Researcher: We have a nanobody against a PAS domain-containing protein from Aestuariispira insulae. Residues are numbered sequentially along each chain shown.
Target: MLICDKAIAPQSSINRRVRAYWDSLAKDGLPARRDIEPADIPALLPHIYLVEVSYEPLDFQYRLIGTAIVERSARDYTGTSIRDIPMQAPPSQIWSLYETVATTGQPTCTLIPYRDEKDRFVEKQCLPLSSDGTTIDMLLGSIVFEEERVRFPERNAL
Starting nanobody: QVQLVESGGGLVQSGDSLRLSCTASGRKLNFVLMGWYRQAPGKRRELVADITSNGTATYADSVKGRFTISRDNTKDTVYLQMNSLKPEDTAVYYCNALTLGSDLDYWGKGTQVTVSS

Predicted structure:
């Protein structure tokens, strides 16, 4: 059973910075992978992942996974198609998320359950990239875990 | 270091307009995002509006159509034009800014806006 969470605006400091950085790279459309300069975002890199999007058939392959994400994963999935990852292979929330971004070109930020804890969520962001301005060929993602900043602001926490 | 300084708050009547300004003082930084939060007594601080360095603005639903955010990157200044003010807009308004090179937000000390009936 797939649970489709509604997209939210990013609330964590990291995801707000990643979203604003991605927006700052846009000129007349979506930014391209080549527009991302790691030297400009050293504090964000541990929390970023890159997904290559291929078509005919549609597939998603991890090309880069930041160290903060790898440390909290079963293994380093860099180079892996998500069809080969049991919890991410379709049908899955992660597949549906990537498919939605690739087909609509709309940025997303959602809460994804963390393992088997129903009180723990990660804030997962997914942003489209296009090298030709038309076809979405990469996704720029970022994840914030609960112990870092996934917790939503208390009513006066800011 | 760097400080965000708000100005333009005050006491006004329902239906009036105000313009808030926030300027970063100190060394020049590249703020990828600048914006405004507000906090009424007994309420949580909430986003009002923010704007990226590329000019993309986001608004809370409660202020859409009434408030306009803008920025002047050459002066490191963000503005909030508040039209058709309502008593529920009464709050302390805080300036907020983010850089790519820091893990911490920059916050101003706030400016009071009070809207009477």
């Amino acid at each position: 059973m797939l649970i489709c969470d509604k997209a939210i605006a990013p609330q964590s400091s990291i995801n707000r910075r990643v979203r604003a950085y991605w927006d700052s790279l846009a000129k007349d459309g979506l930014p391209a992978r080549r527009d991302i300069e790691p030297a400009d975002i050293p504090a964000l890199l541990p929390h970023i992942y890159l997904v290559e999007v291929s078509y005919e058939p549609l597939d998603f392959q991890y090309r880069l996974i930041g160290t903060a994400i790898v440390e909290r994963s079963a293994r380093d999935y860099t180079g892996t198609s998500i069809r080969d990852i049991p919890m991410q292979a379709p049908p899955s929330q992660i597949w549906s998320l990537y498919e939605t971004v690739a087909t609509t070109g709309q940025p997303t930020c959602t809460l994804i359950p963390y393992r088997d804890e129903k009180d723990r969520f990660v804030e997962k962001q997914c942003l489209p990239l296009s090298s030709d301005g038309t076809t979405i060929d990469m996704l720029l993602g970022s994840i914030v875990f609960e112990e870092e900043r996934v917790r939503f602001p208390e009513r006066n926490a800011l | 270091q760097v400080q965000l300084v708000e100005s333009g708050g005050g006491l006004v009547q329902s239906g009036d307009s105000l313009r808030l300004s926030c300027t970063a003082s100190g060394r020049k930084l590249n703020f990828v995002l600048m914006g405004w939060y507000r906090q009424a007594p007994g309420k949580r601080r909430e986003l009002v509006a923010d704007i990226t360095s590329n000019g993309t603005a986001t608004y809370a639903d409660s202020v859409k159509g009434r408030f306009t955010i803008s920025r002047d990157n050459t002066k490191d200044t963000v503005y909030l034009q508040m039209n058709s003010l309502k008593p529920e807009d009464t709050a302390v308004y805080y300036c907020n800014a983010l850089t790519l090179g820091s893990d911490l937000d920059y916050w101003g000390k706030g400016t009071q806006v009070t809207v009477s009936s």
How does the starting design sit?

Modeller: The structures and binding effects discussed here are all computed, not measured. In the model, the three CDRs meet a mostly helical patch of the target. Val32 and Leu33 in CDR1 rest on target Ala20. In CDR2, Thr52 and Thr56 hydrogen-bond to target Asp23, and the Asn54 side chain bonds to the backbone of Asp23 and Ala26. CDR3 lies along target Ser13, Arg16, Arg17, Tyr21 and Ile41.

Researcher: The first design pairs p.Leu98Ser with p.Leu100Met, both in CDR3. What is at stake?

Modeller: Leu98 packs against target Arg16 and Arg17, and Leu100 against Tyr21 and Ile41. The pair is predicted to be strongly deleterious, and the model no longer settles on one placement for the binder. Small, polar serine probably gives up much of Leu98's packing, though the two mutations can't be separated.

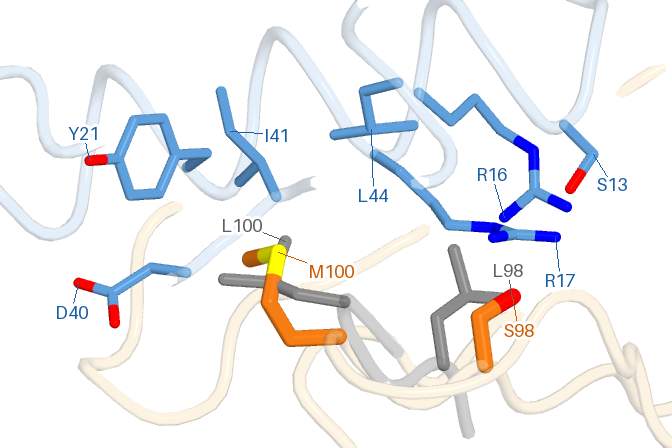
Close-up of p.Leu98Ser and p.Leu100Met, with the old side chains in gray, the new ones in orange and target residues, including Arg16, Arg17, Tyr21 and Ile41, in blue. Each close-up shows one of several predicted models, with close polar atoms joined by dashes; only those that persist from model to model count as bonds in the text.

Researcher: So the starting design remains the current lead. What about p.Asn54Asp in CDR2 with p.Asp105Leu in CDR3?

Modeller: Asn54 also packs on target Ser24, besides its backbone hydrogen bonds, and Asp105 hydrogen-bonds to Ser13. This design is a far poorer predicted binder, again without a dependable pose. A likely factor is that leucine can't replace the hydrogen bond to Ser13, while Asp54 brings a negative charge close to target Asp23.

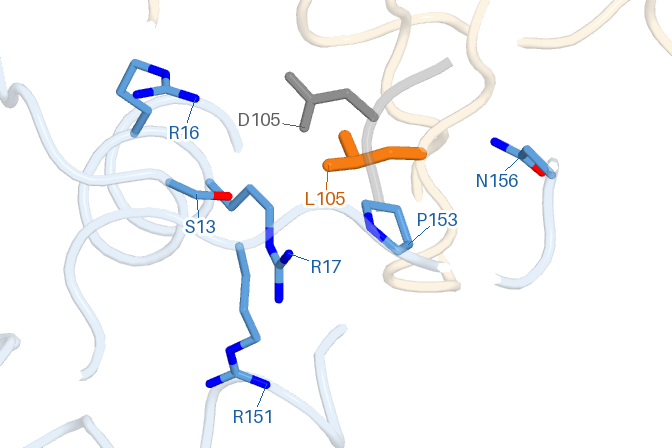
Close-up of p.Asp105Leu near target Ser13, Arg16 and Arg17.

Researcher: Still on the starting design, suppose position 105 becomes histidine, p.Asp105His, alongside p.Leu98Gln.

Modeller: Those replace the hydrogen bond to Ser13 and the packing on Arg16 and Arg17. The combination is expected to hurt badly, and the binder's placement becomes uncertain. Histidine lacks aspartate's firm negative charge near two arginines, and glutamine is more polar than leucine; either could contribute.

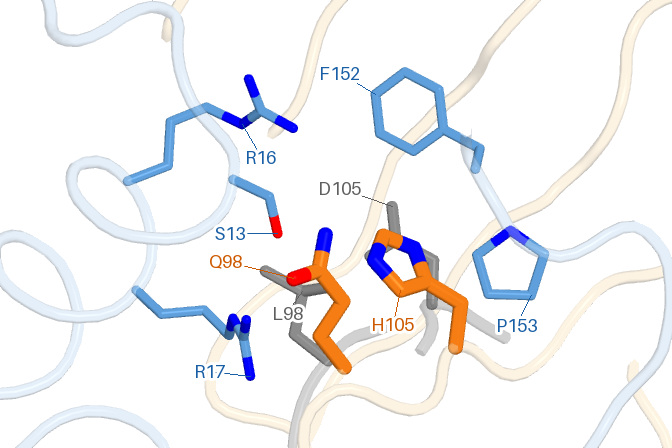
Close-up of p.Leu98Gln and p.Asp105His with target Ser13, Arg16 and Arg17.

Researcher: Next is p.Leu104Asp with p.Asp105Glu, on the same background.

Modeller: Leu104 only grazes target Arg17, and Asp105 holds Ser13. Together they are predicted to be beneficial, so both carry forward in a new current lead. Glu105 now forms a salt bridge with Arg16, while Asp104 still only grazes Arg17. The backbone hydrogen bond from Ser102 to Arg17 is lost. Negative charge facing the arginines probably helps, but the split between the two mutations is unknown.

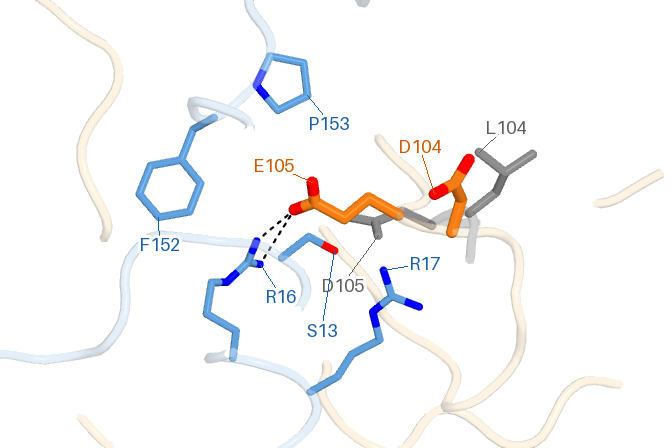
Close-up of p.Leu104Asp and p.Asp105Glu with target Ser13, Arg16 and Arg17.

Researcher: On that lead, how do two arginines fare, p.Leu33Arg and p.Ser102Arg?

Modeller: Leu33 packs on target Ala20; Ser102 lightly touches Ala43. The prediction is strongly deleterious, with no reliable placement. Both mutations add bulk and positive charge to a binder facing Arg16 and Arg17, so repulsion is a reasonable suspicion.

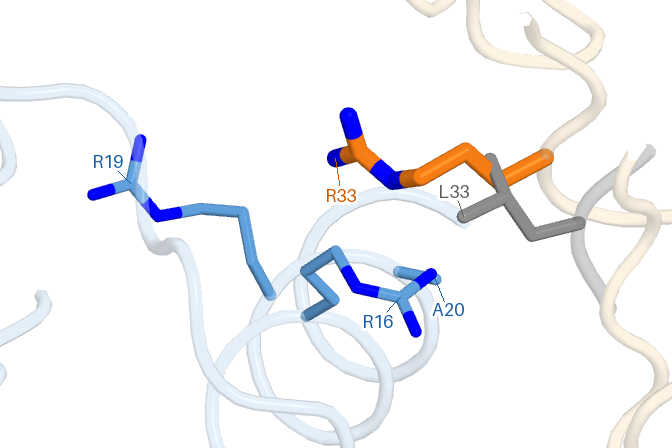
Close-up of p.Leu33Arg with target Arg16, Arg19 and Ala20.

Researcher: And two phenylalanines, p.Asn54Phe and p.Leu98Phe?

Modeller: Asn54 supplies the backbone hydrogen bonds in CDR2, and Leu98 the packing on both arginines. This is a much poorer predicted binder than the current lead. The pose shifts: Phe54 packs on Asp23, Phe98 keeps only Arg17, and Val32 and Thr52 lose their contacts with Ala20, as does Thr52 its hydrogen bond to Asp23. Phenylalanine's side chain can't hydrogen-bond as asparagine's does, which may be part of the cost.

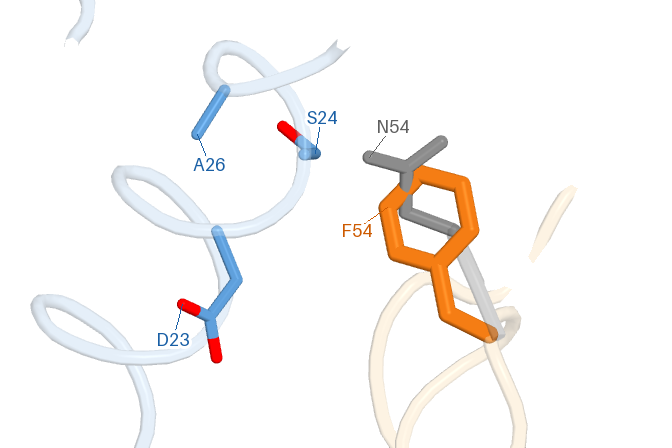
Close-up of p.Asn54Phe with target Asp23, Ser24 and Ala26.

Researcher: The lead is unchanged, then. Try p.Gly101Tyr with p.Glu105Asp, which restores the original residue at 105.

Modeller: Gly101 makes a backbone hydrogen bond to Arg17, and Glu105 the salt bridge with Arg16. The pair is predicted to be neutral, so the current lead stays. Asp105 bonds to Ser13 and pairs with Arg17 instead, Ser102 regains its backbone hydrogen bond to Arg17, and Tyr101 merely brushes Asp40. One set of polar contacts seems to be traded for another, with the negative charge preserved.

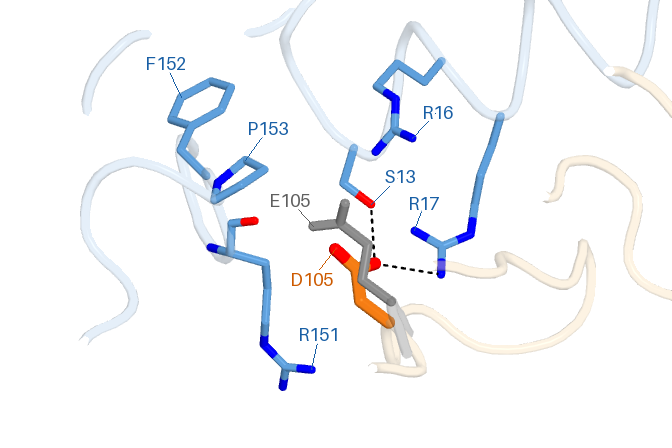
Close-up of p.Glu105Asp with target Ser13, Arg16 and Arg17.

Researcher: Does p.Leu33Ile with p.Asp104Tyr do any better?

Modeller: Leu33 sits on Ala20, and Asp104 grazes Arg17. The design is predicted to be deleterious. In a shifted pose, Ile33 makes only slight contact with Arg16 and Ala20, while Tyr104 packs on Arg17. Asp50 gains a salt bridge with Arg16, but Glu105 loses its own. Removing the negative charge at 104 may matter, though the contacts leave the balance unclear.

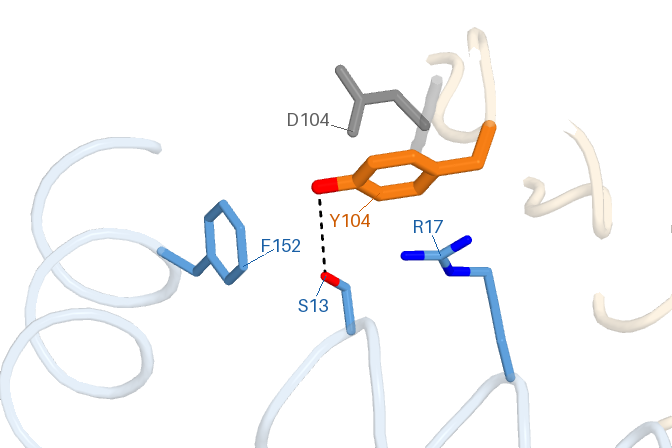
Close-up of p.Asp104Tyr with target Ser13 and Arg17.

Researcher: Staying with the same lead, consider p.Thr52Ile and p.Gly101Phe.

Modeller: Thr52 both packs on Ala20 and Asp23 and hydrogen-bonds to Asp23; Gly101 offers its backbone bond to Arg17. This pair is expected to hurt a great deal. Ile52 keeps the packing but not the hydrogen bond, as its side chain has no polar group. Phe101 packs on Pro42, while Leu33 loses Ala20 and Asn54 loses contacts with Ser24 and Ala26.

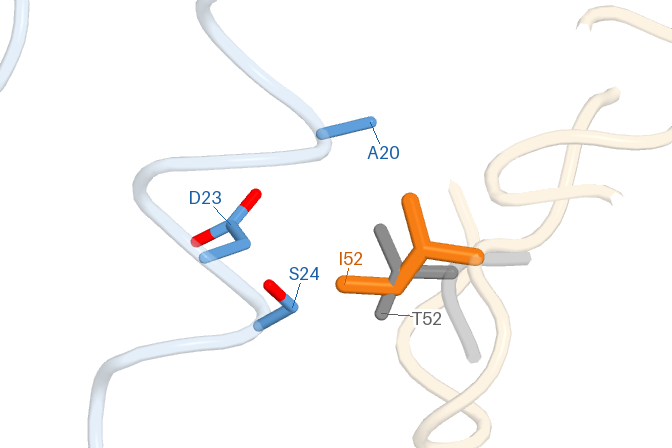
Close-up of p.Thr52Ile with target Ala20, Asp23 and Ser24.

Researcher: What if CDR3 takes p.Leu98Trp and p.Gly101Arg?

Modeller: Leu98 packs on Arg16 and Arg17, and Gly101 bonds to Arg17 through its backbone. The pair is a better predicted binder, and both mutations join the current lead. The pose shifts so that Trp98 packs on Arg17, Tyr21, Ile41 and Leu44, while Arg101 forms a salt bridge and a backbone-to-backbone hydrogen bond with Asp40. Tryptophan's large aromatic surface and arginine's charge opposite aspartate plausibly both help, but they aren't tested separately.

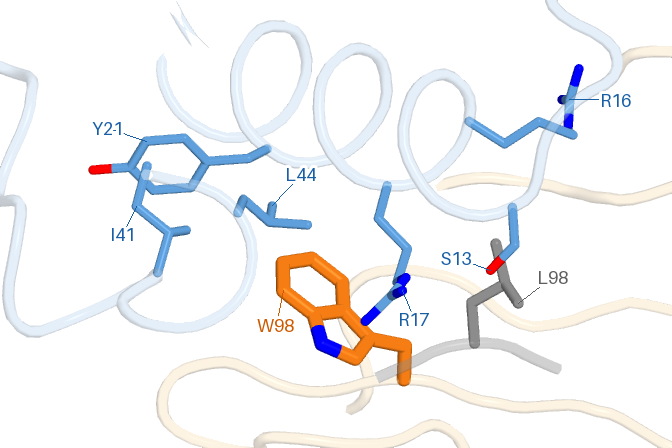
Close-up of p.Leu98Trp with target Arg17, Tyr21, Ile41 and Leu44.

Researcher: Now, from this new lead, p.Arg101Met and p.Ser102Asn?

Modeller: Arg101 has the contacts with Asp40 just described; Ser102 lightly touches Ala43. The prediction is strongly deleterious. Met101 keeps the backbone hydrogen bond but, being uncharged, loses the salt bridge, and Asn102 makes no lasting contact. The lost charge pairing is the likeliest reason, though Asn102 may contribute.

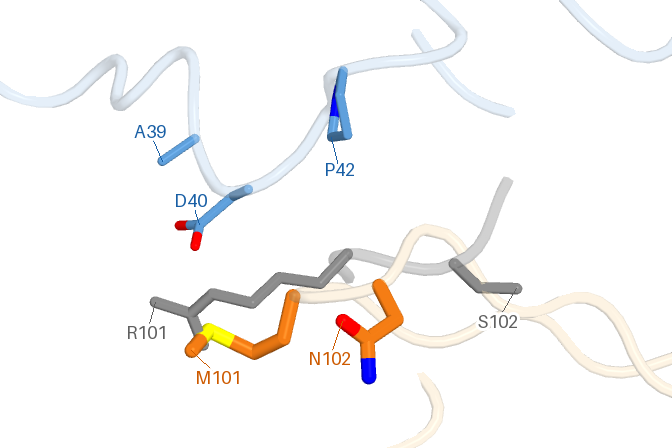
Close-up of p.Arg101Met and p.Ser102Asn with target Ala39, Asp40 and Pro42.

Researcher: And p.Ser102Arg with p.Glu105Ile?

Modeller: In the current lead, Glu105 hydrogen-bonds to Ser13 and forms a salt bridge with Arg17, while Ser102 has that light touch on Ala43. The pair is a far poorer predicted binder. Ile105 still packs on Arg17 but has no charge to pair with it, and Arg102 finds no lasting partner. Asp103 gains a salt bridge with Arg17, evidently not enough to compensate.

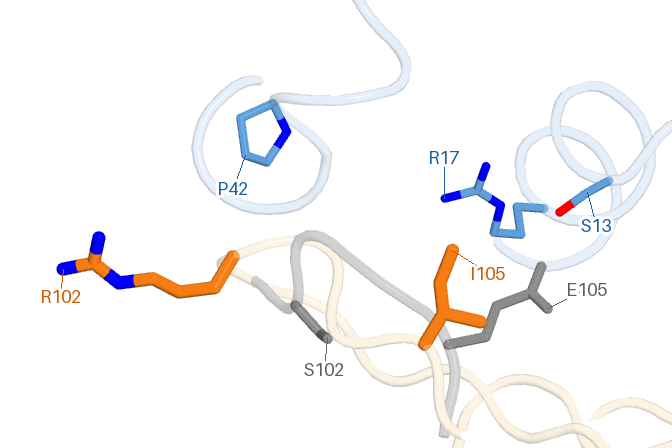
Close-up of p.Ser102Arg and p.Glu105Ile with target Ser13, Arg17 and Pro42.

Researcher: How much rides on the packing, if p.Trp98Gly comes with p.Leu100Lys?

Modeller: Trp98 covers Arg17, Tyr21, Ile41 and Leu44, and Leu100 packs on Tyr21 and Asp40. Together the mutations are expected to hurt severely. Gly98 scarcely meets Arg17, and the pose shifts. Lys100 gains a salt bridge with Asp40, but Arg101 loses its backbone bond there. Glycine has no side chain to fill tryptophan's place, a probable major loss.

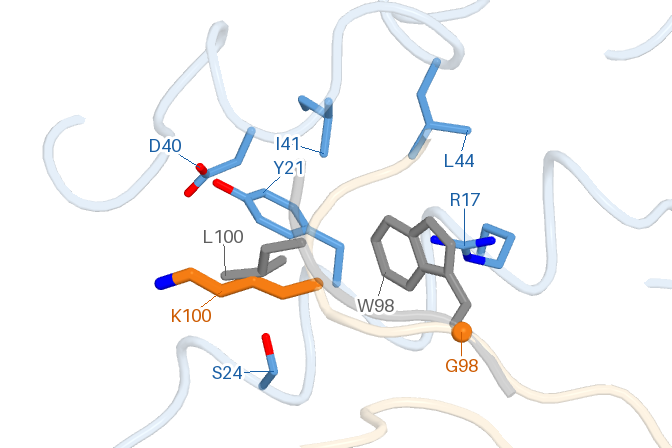
Close-up of p.Trp98Gly and p.Leu100Lys with target Arg17, Tyr21, Asp40, Ile41 and Leu44.

Researcher: Something gentler in CDR1, p.Val32Ile and p.Leu33Val?

Modeller: Val32 packs on Ala20, and Leu33 now reaches Arg16, Arg17 and Ala20. Despite the similar chemistry, this is predicted to be strongly deleterious, and no trustworthy pose emerges. The contacts don't explain so large an effect; a tight fit sensitive to side-chain size is only a possibility.

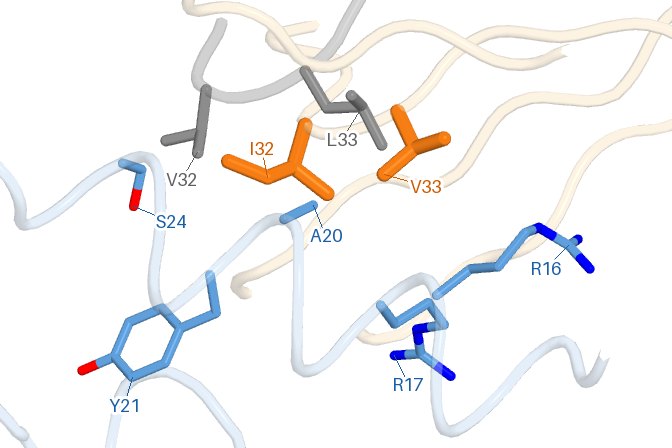
Close-up of p.Val32Ile and p.Leu33Val with target Arg16, Arg17 and Ala20.

Researcher: Then p.Leu33Asp with p.Asn54Leu, still on the current lead?

Modeller: Leu33 provides that same packing, and the Asn54 side chain hydrogen-bonds to the backbone of Asp23. The design is a much poorer predicted binder, its position left unresolved. Leu54 can't make the hydrogen bond, and Asp33 puts a charge where a greasy side chain packed; which costs more is unknown.

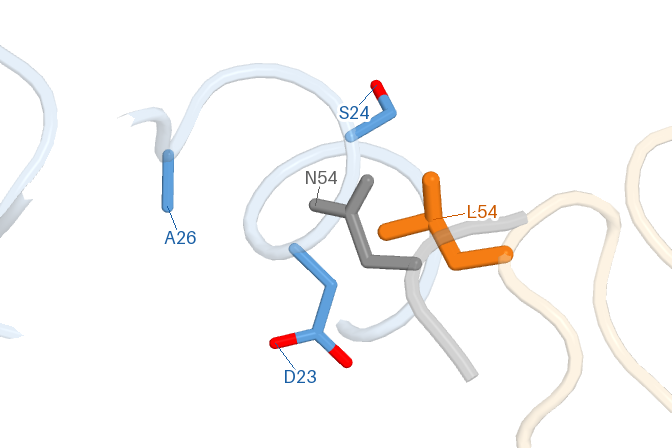
Close-up of p.Asn54Leu with target Asp23, Ser24 and Ala26.

Researcher: What about p.Asn54Ser with p.Asp103Ser?

Modeller: Asn54 has its bond to the Asp23 backbone; Asp103 lightly touches Arg17, Pro42 and Ala43. The prediction is deleterious, though less so than for the previous pair. Ser54 still hydrogen-bonds to Asp23, and Ser103 only skims Ala43. Loss of negative charge near Arg17 may contribute.

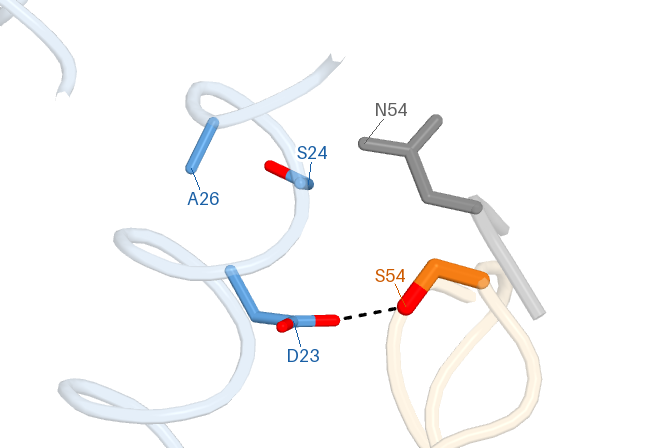
Close-up of p.Asn54Ser with target Asp23, Ser24 and Ala26.

Researcher: Which design stands at the end, and what does this target want?

Modeller: The best is the lead carrying p.Leu98Trp, p.Gly101Arg, p.Leu104Asp and p.Asp105Glu, predicted to be a far better binder than the starting design, with a confident modelled interface.
Final design: QVQLVESGGGLVQSGDSLRLSCTASGRKLNFVLMGWYRQAPGKRRELVADITSNGTATYADSVKGRFTISRDNTKDTVYLQMNSLKPEDTAVYYCNAWTLRSDDEYWGKGTQVTVSS

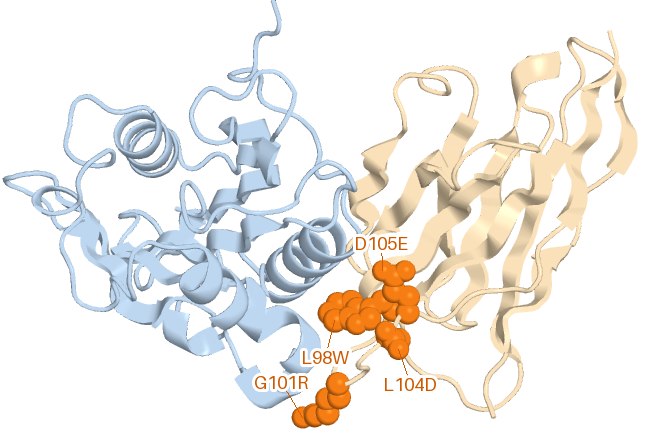
The whole final complex, with the target in pale blue, the binder in pale orange and the side chains that differ from the start as orange spheres.

Researcher: And the lessons, position by position?

Modeller: The predictions favor an acidic residue at 105, facing target Ser13, Arg16 and Arg17: glutamate or aspartate holds up, while every design with leucine, histidine or isoleucine there fares far worse. At 98 they favor tryptophan over the target's Tyr21, Ile41 and Leu44; serine, glutamine, glycine and even phenylalanine appear only in poor designs. Arginine at 101 suits target Asp40. In CDR2, they favor keeping Thr52 and Asn54 for their hydrogen bonds around Asp23, and in CDR1, keeping Val32 and Leu33 against Ala20. Leu100 and the small Ser102 also look best left alone. What to avoid is added positive charge near Arg16 and Arg17, and greasy replacements for residues that hydrogen-bond or pair charges. Since every design changes two residues at once, the blame or credit at any single position remains provisional.